Nanobody variants against a Bacteroidota/Chlorobiota DNA-binding domain-containing protein

A tryptophan in a loop is the most distinctive residue of this site, offering a broad aromatic surface beside strands that carry a histidine, an arginine and several acidic side chains. The target is a DNA-binding domain-containing protein from the Bacteroidota/Chlorobiota group, possibly a single domain of it, and the binder is a nanobody (VHH). Nothing here is measured: the structures are predicted, and each effect on binding is judged from how the modelled interface is rated.

Target sequence: MLYYRLYNNPFTTDDPDDRLARPVDVTMNTRKDLIEDITAPGSILKPTETNAVIDNYWKRIILYLREGEGYTDEYIRTRFGISGIFTSEDDQFEPGRHEILIKLVPKSTVTEIAGDIPVRKLTGGGVTPEIDEVNDWASGTIDEVLTPGDVLEITGSNLKIYDNIEDEGVFFVPQSGDDKTEAPQIHTNEPTTLALRIPEELSPGTYRLEVRNTPRNGNQLRSTIFTPRLIVQ

Starting nanobody: EVQLVESGGGLVQPGGSLTLSCAASGFTVSTYMMAWYRQAPGKKRELVAYIFINGKIGYMKSVKGRFTISRDNAKNSVYLQMNSLRAEDTAVYYCAARNRETRRLYWGQGTLVTVSS

Folding the sequences together gives this model.
């Protein structure tokens, strides 16, 4: 589901009622998530070998680009650009005045799916919380590990917990289908930052992080789930 | 350069009290998250108590009500008052400081607390 919000078109003076749309709350999957999905139970592919192939695919494309060569397949192509002003026909490329631009461009096999993407409009002051990054202070990792009993720092937008209703908070959602666990204490509670203690009782396993809040002066519960999978060891 | 020096560890009987001190240099303790960790032999290091820049304090469940973390900005120091000590509190206690902007975690050398009769 692709969520979007409308906003006023600042570039039209002849139609005060027209609107533009902006995607919001886009779920982002990582290479780790991709490998887990490719190598899920029933697959003949193994995580280590799958990661090695994907890693070498990108590394080899970068080597082509370093030689000033492009890459193309059924899904993408590369494109070079050169920016900067050349002051005469006798001028030449000079680092600092001119810059090489590298673009990855989708082909029709990718772009044609746009017609099949389900969309949903979000209305009102209903800005949902958005999680950009989680930092496990004990391990020092980003978007990777949870250390029970230690501090987790969450950065993003619209994160503040106003406690207008009892179901607000931060929750650790196990992948195994067990019940979620609420964070016992929130020590930093700001629109862009939460800092909290990870429950001491979290068992080893894979979790996703959920933030539930309300608007400052409302009771409409809103939530987001952080897409990266987090590991308790 | 950031430095943390713990002191105040020692041998104490069960039910007794100790005060640990952490003297900080190279930064102001009110501008970092300050914490006490402990590690018993053969066990993982665990977060015992902490105080955030905004003054909010947390404790691990087993020490809540017995331990009190505080900071003294004039002395640039952090303290851990440990009361009603138990044998399971025996560990090396570490002072830690976290720079929120750089996410660096700094450690002291540790001070040994032994609780035995």

Numbering runs sequentially along each chain and follows no antibody scheme. At the start, the binder's M33, F52 and R98 gather around target W137, while CDR2 surrounds target H187. From the binder's framework, Y37 and L47 meet target D150, and K61 reaches target E200 and E201. This design is the first running best.

Trial 1. CDR3 takes two mutations, R to I at position 98 and R to S at position 100. R98 lies against target W137 and hydrogen bonds to its backbone, while R100 only grazes target E153, T188 and T193. The predicted effect is strongly negative. No reliable pose emerges. Isoleucine cannot supply the side-chain hydrogen bond to W137, a plausible cause, though the two mutations are not separated.

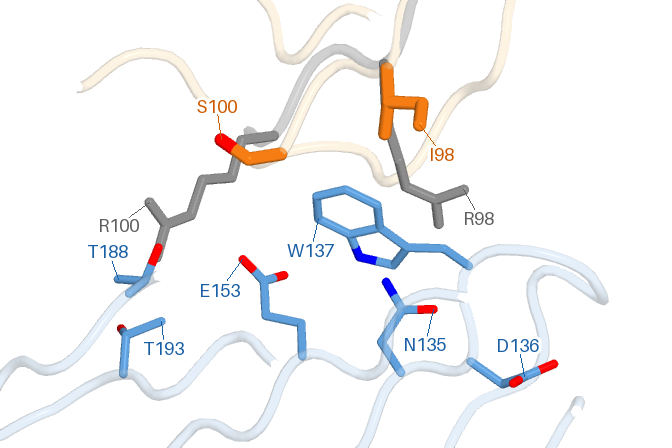
R98I and R100S laid onto the earlier pose near target W137 and E153, with old side chains gray, new ones orange and target residues blue. In every panel, a dashed line is a polar contact in that particular model; only those that persist from model to model count as bonds in the text.

Trial 2. Y to M at position 50 is paired with R to L at position 98. Y50, in CDR2, hydrogen bonds to target H187 and rests against both H187 and R197; R98 contacts target W137. The variant ranks far worse than the running best. Its placement is uncertain, but both replacements remove hydrogen-bonding groups, and either loss could be responsible.

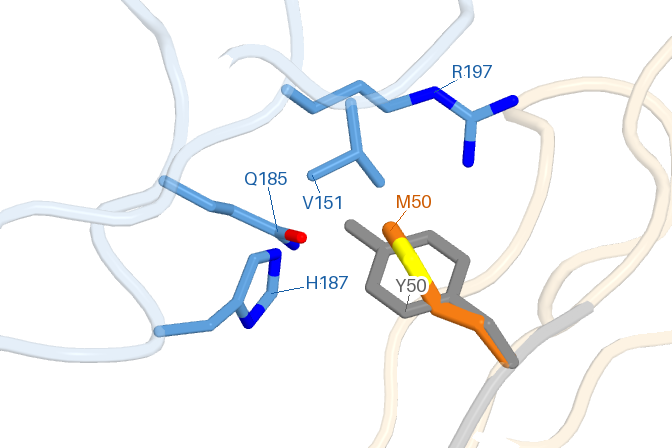
Y50M overlaid on the earlier pose, with target V151, Q185, H187 and R197.

Trial 3. F to I at position 52 accompanies R to L at position 98. F52, in CDR2, sits among target W137, V151, H187 and A195, sharing the tryptophan with R98. Predicted affinity decreases sharply. The new contacts cannot be read with confidence. Aliphatic side chains may cover W137 less well than the flat phenyl and guanidinium groups they replace.

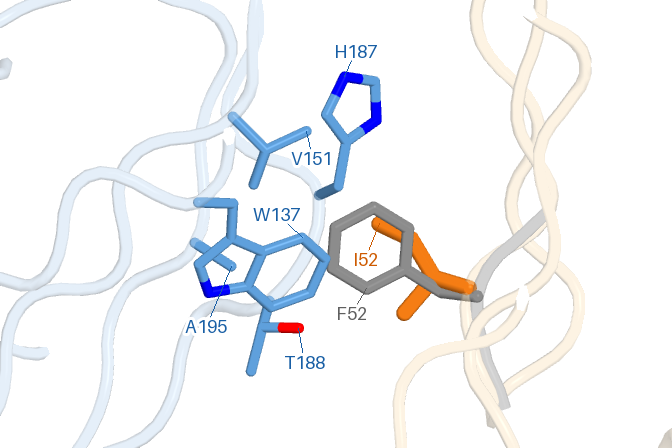
F52I placed on the earlier pose among target W137, V151, H187 and A195.

Trial 4. The mutations are F to L at position 52 and L to G at position 105. F52 fills the patch between target W137 and H187, whereas L105, in CDR3, just brushes W137. Together they are expected to hurt badly. No dependable complex results. Leucine may fit the patch poorly, or glycine may loosen CDR3.

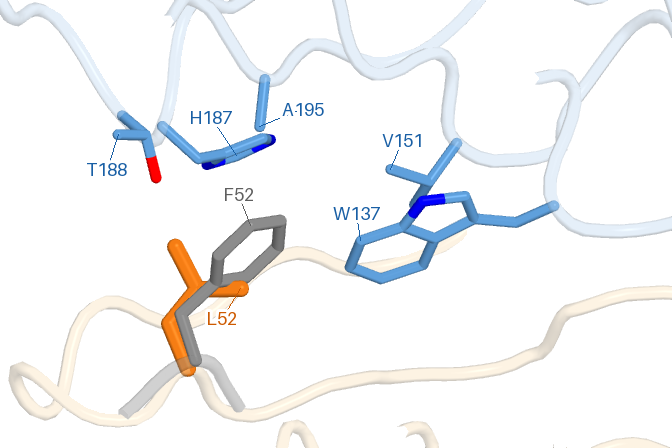
F52L superposed on the earlier pose, with target W137, V151, H187 and A195.

Trial 5. M to L at position 33 comes with K to L at position 56. M33, in CDR1, touches target W137, and K56, in CDR2, lies along target H187. This pair ranks much worse. The binding geometry is unresolved; a branched leucine could be awkward at either site, where a flexible, unbranched chain meets a ring.

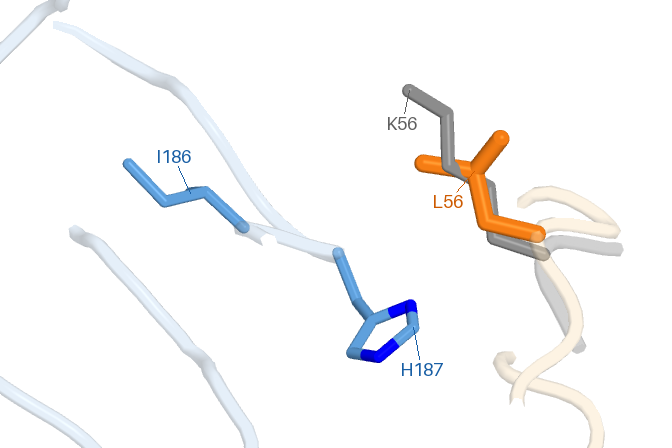
K56L beside target I186 and H187.

Trial 6. A single mutation, F to Y at position 52, adds a hydroxyl to the ring that contacts target W137, V151, H187 and A195. The predicted effect is large and negative. Without a trustworthy pose the reason is an inference: the hydroxyl probably crowds this largely nonpolar patch or is buried without a partner.

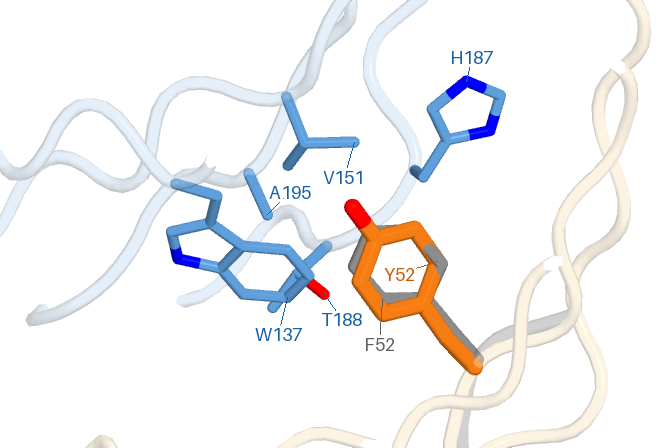
F52Y set onto the earlier pose among target W137, V151, H187 and A195.

Trial 7. I to S at position 57 joins R to A at position 103. I57, in CDR2, has a glancing contact with target H187, and R103, in CDR3, forms a salt bridge with target E133. Predicted affinity decreases steeply. The nanobody has no clear placement. Alanine cannot keep the charge pair, although serine might also unsettle CDR2.

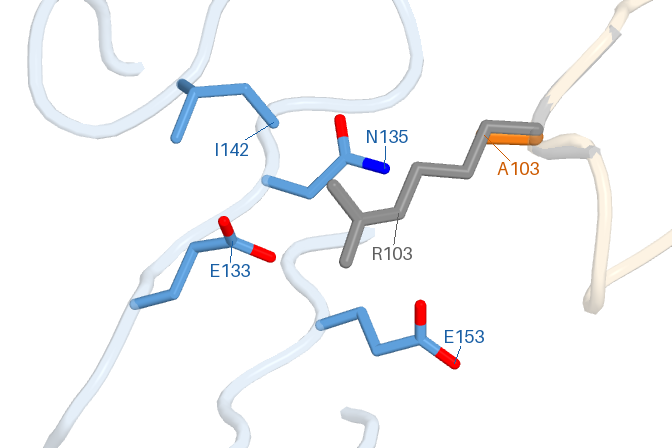
R103A overlaid on the earlier pose, with target E133, N135, I142 and E153.

Trial 8. Y to F at position 50 keeps the ring that rests on target H187 and R197 and removes its hydroxyl. Against the running best, it ranks far worse. No new contacts can be assigned. Since only the hydroxyl differs, the hydrogen bond from Y50 to H187 is probably an important part of the interface.

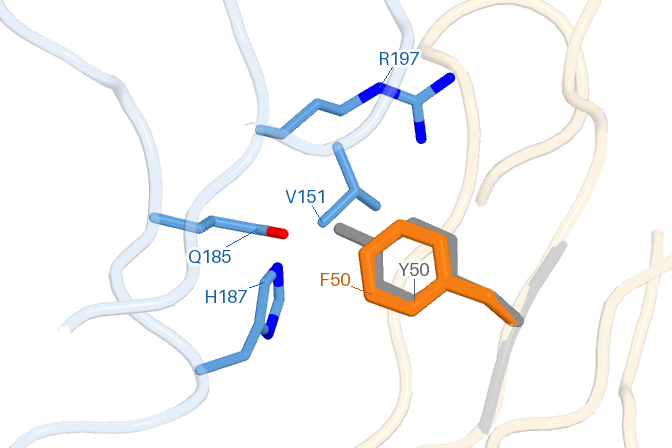
Y50F on the earlier pose, near target V151, Q185, H187 and R197.

Trial 9. Y to R at position 59 alters a CDR2 residue whose backbone hydrogen bonds to target R197. The mutation is expected to hurt considerably. The modelled complex is unreliable. Tyrosine may help hold that backbone in place, and a positive charge near R197 could add repulsion.

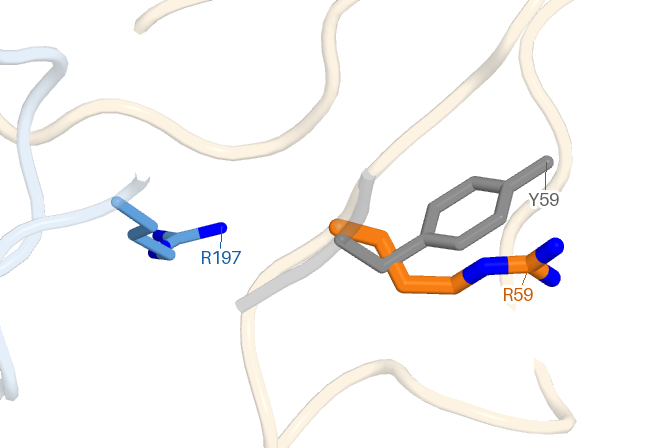
Y59R laid onto the earlier pose beside target R197.

Trial 10. Y to S at position 59 puts a small, neutral side chain on the same backbone link to target R197. The predicted effect is negative, though less so than with arginine. The pose is again uncertain. Charge alone cannot explain both results, which suggests that the tyrosine ring supports the local structure.

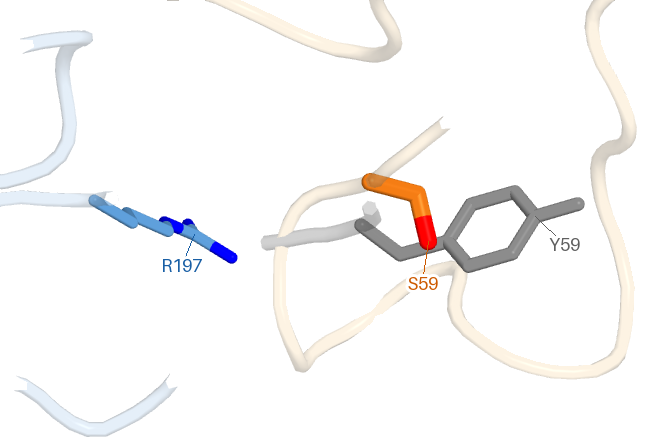
Y59S next to target R197.

Trial 11. F to Y at position 52 is combined with K to S at position 56. Both original residues touch target H187, and F52 also meets W137, V151 and A195. The combination ranks far worse. It yields no convincing pose. Tyrosine at position 52 does similar damage alone in trial 6, so little can be concluded about the serine.

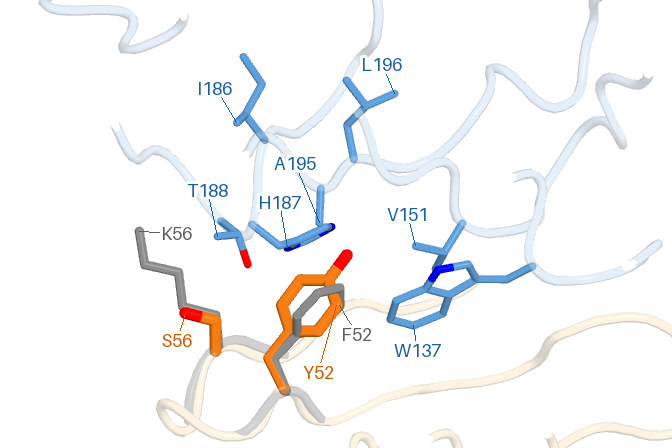
F52Y and K56S superposed on the earlier pose, with target W137, V151, I186, H187 and A195.

Trial 12. L to A at position 105 shortens the CDR3 side chain that brushes target W137. Predicted affinity increases, and this variant becomes the running best, so A105 is carried forward. Alanine makes no persistent contact with the target, and the contacts do not explain the gain. Less bulk may let CDR3 settle more comfortably beside the tryptophan.

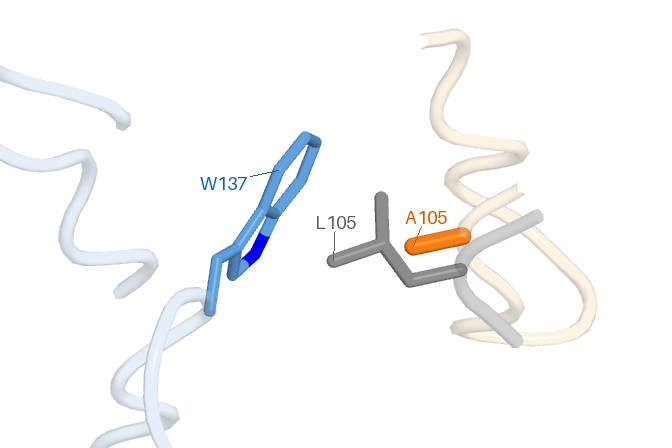
L105A near target W137.

Trial 13. M to L at position 33, now on its own, changes the CDR1 contact with target W137. It ranks worse than the new running best. No firm pose is available, but methionine's flexible, sulfur-bearing chain may follow the indole face better than leucine can. The drop is smaller than in trial 5, although positions 56 and 105 both differ between those variants.

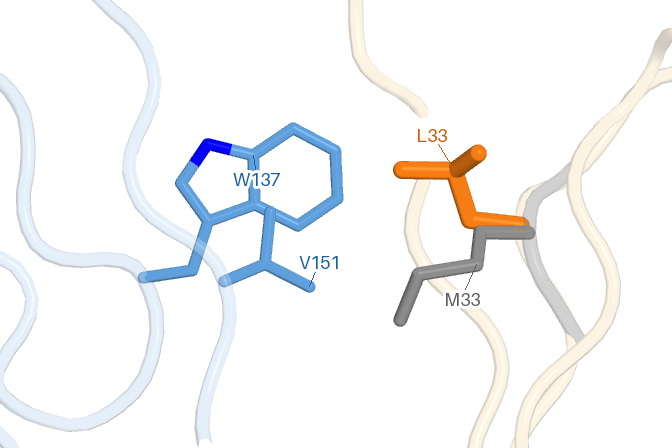
M33L placed on the earlier pose, with target W137 and V151.

Trial 14. R to F at position 98 puts an aromatic ring where arginine lies against target W137 and bonds to its backbone. A large decrease in predicted affinity follows. The interface cannot be modelled confidently. This trial isolates position 98 and, in keeping with the isoleucine and leucine variants, suggests that nonpolar packing cannot replace arginine's mix of packing and hydrogen bonding.

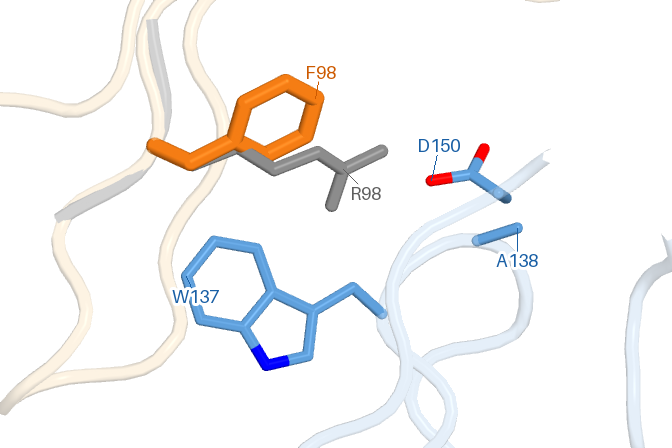
R98F overlaid on the earlier pose near target W137, A138 and D150.

Trial 15. M to N at position 33 exchanges the methionine on target W137 for a shorter, polar amide. The predicted effect is strongly negative. The binder's position is poorly defined. Asparagine probably gives up both reach and nonpolar surface, which would explain why it fares worse than leucine.

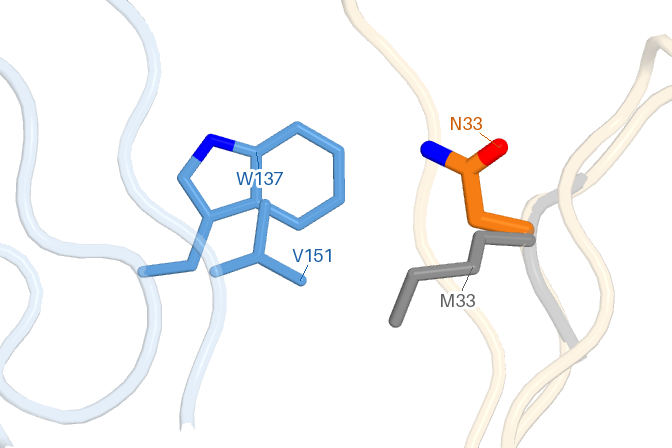
M33N on the earlier pose, beside target W137 and V151.

Trial 16. CDR2 receives I to P at position 53 and K to N at position 56. I53 has no lasting target contact, and K56 lies along target H187. The pair is expected to help greatly, and both mutations join A105 in the running best. P53 likewise makes no steady contact, and N56 still rests on H187. Elsewhere, the backbone of binder I57 gains a hydrogen bond to target Q185, and binder R100 now presses against target E153. Proline may stiffen the loop in a useful shape, or asparagine may suit the turn; neither can be credited alone.

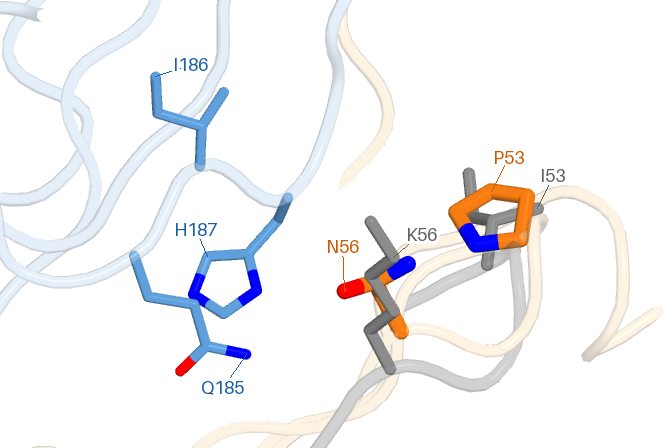
I53P and K56N, with target Q185, I186 and H187.

Trial 17. N to Y at position 54 is made with G to E at position 58, both in CDR2. N54 hydrogen bonds to the backbone of target H187, and G58 lightly touches target H187 and R197. The variant ranks far worse, and neither mutation is kept. There is no credible pose to inspect. Tyrosine probably loses the amide's hydrogen bond, and glutamate may lack room where glycine sits.

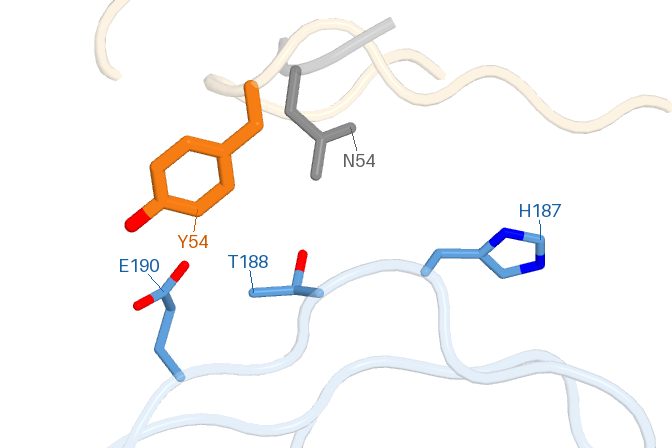
N54Y near target H187, T188 and E190.

The best design overall comes from trial 16. It carries I to P at position 53, K to N at position 56 and L to A at position 105. It ranks far better than the start, and its interface is predicted with moderate confidence.

Final nanobody: EVQLVESGGGLVQPGGSLTLSCAASGFTVSTYMMAWYRQAPGKKRELVAYIFPNGNIGYMKSVKGRFTISRDNAKNSVYLQMNSLRAEDTAVYYCAARNRETRRAYWGQGTLVTVSS

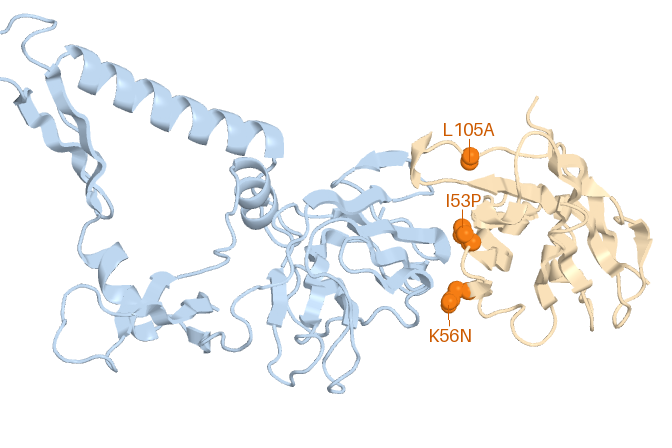
The whole final complex, with the target pale blue, the binder pale orange and the side chains that differ from the start as orange spheres.

The predictions favor a binder that fits closely around target W137 and H187. At the tryptophan, they prefer a flexible, nonpolar methionine at binder position 33 and an arginine at 98 that both packs and hydrogen bonds. Phenylalanine at 52 spans the two target rings. At the histidine, binder position 50 calls for tyrosine with its hydroxyl, and tyrosine is also preferred at 59, whose backbone meets target R197. Single mutations support each of these choices, while the evidence for binder N54, G58 and the P53 and N56 combination comes only from paired changes.

Around this core, the final model sets positive binder side chains against target acids: K61 with E201, R100 with E153 and R103 with E133. Binder Y37 also hydrogen bonds to target D150. None of these contacts is tested alone.

The predictions argue against adding a hydroxyl at binder position 52, removing the one at 50, making 98 purely hydrophobic, or placing leucine or asparagine at 33. They favor keeping those core side chains and adjusting their surroundings, with a small alanine at 105 and proline at 53 together with asparagine at 56.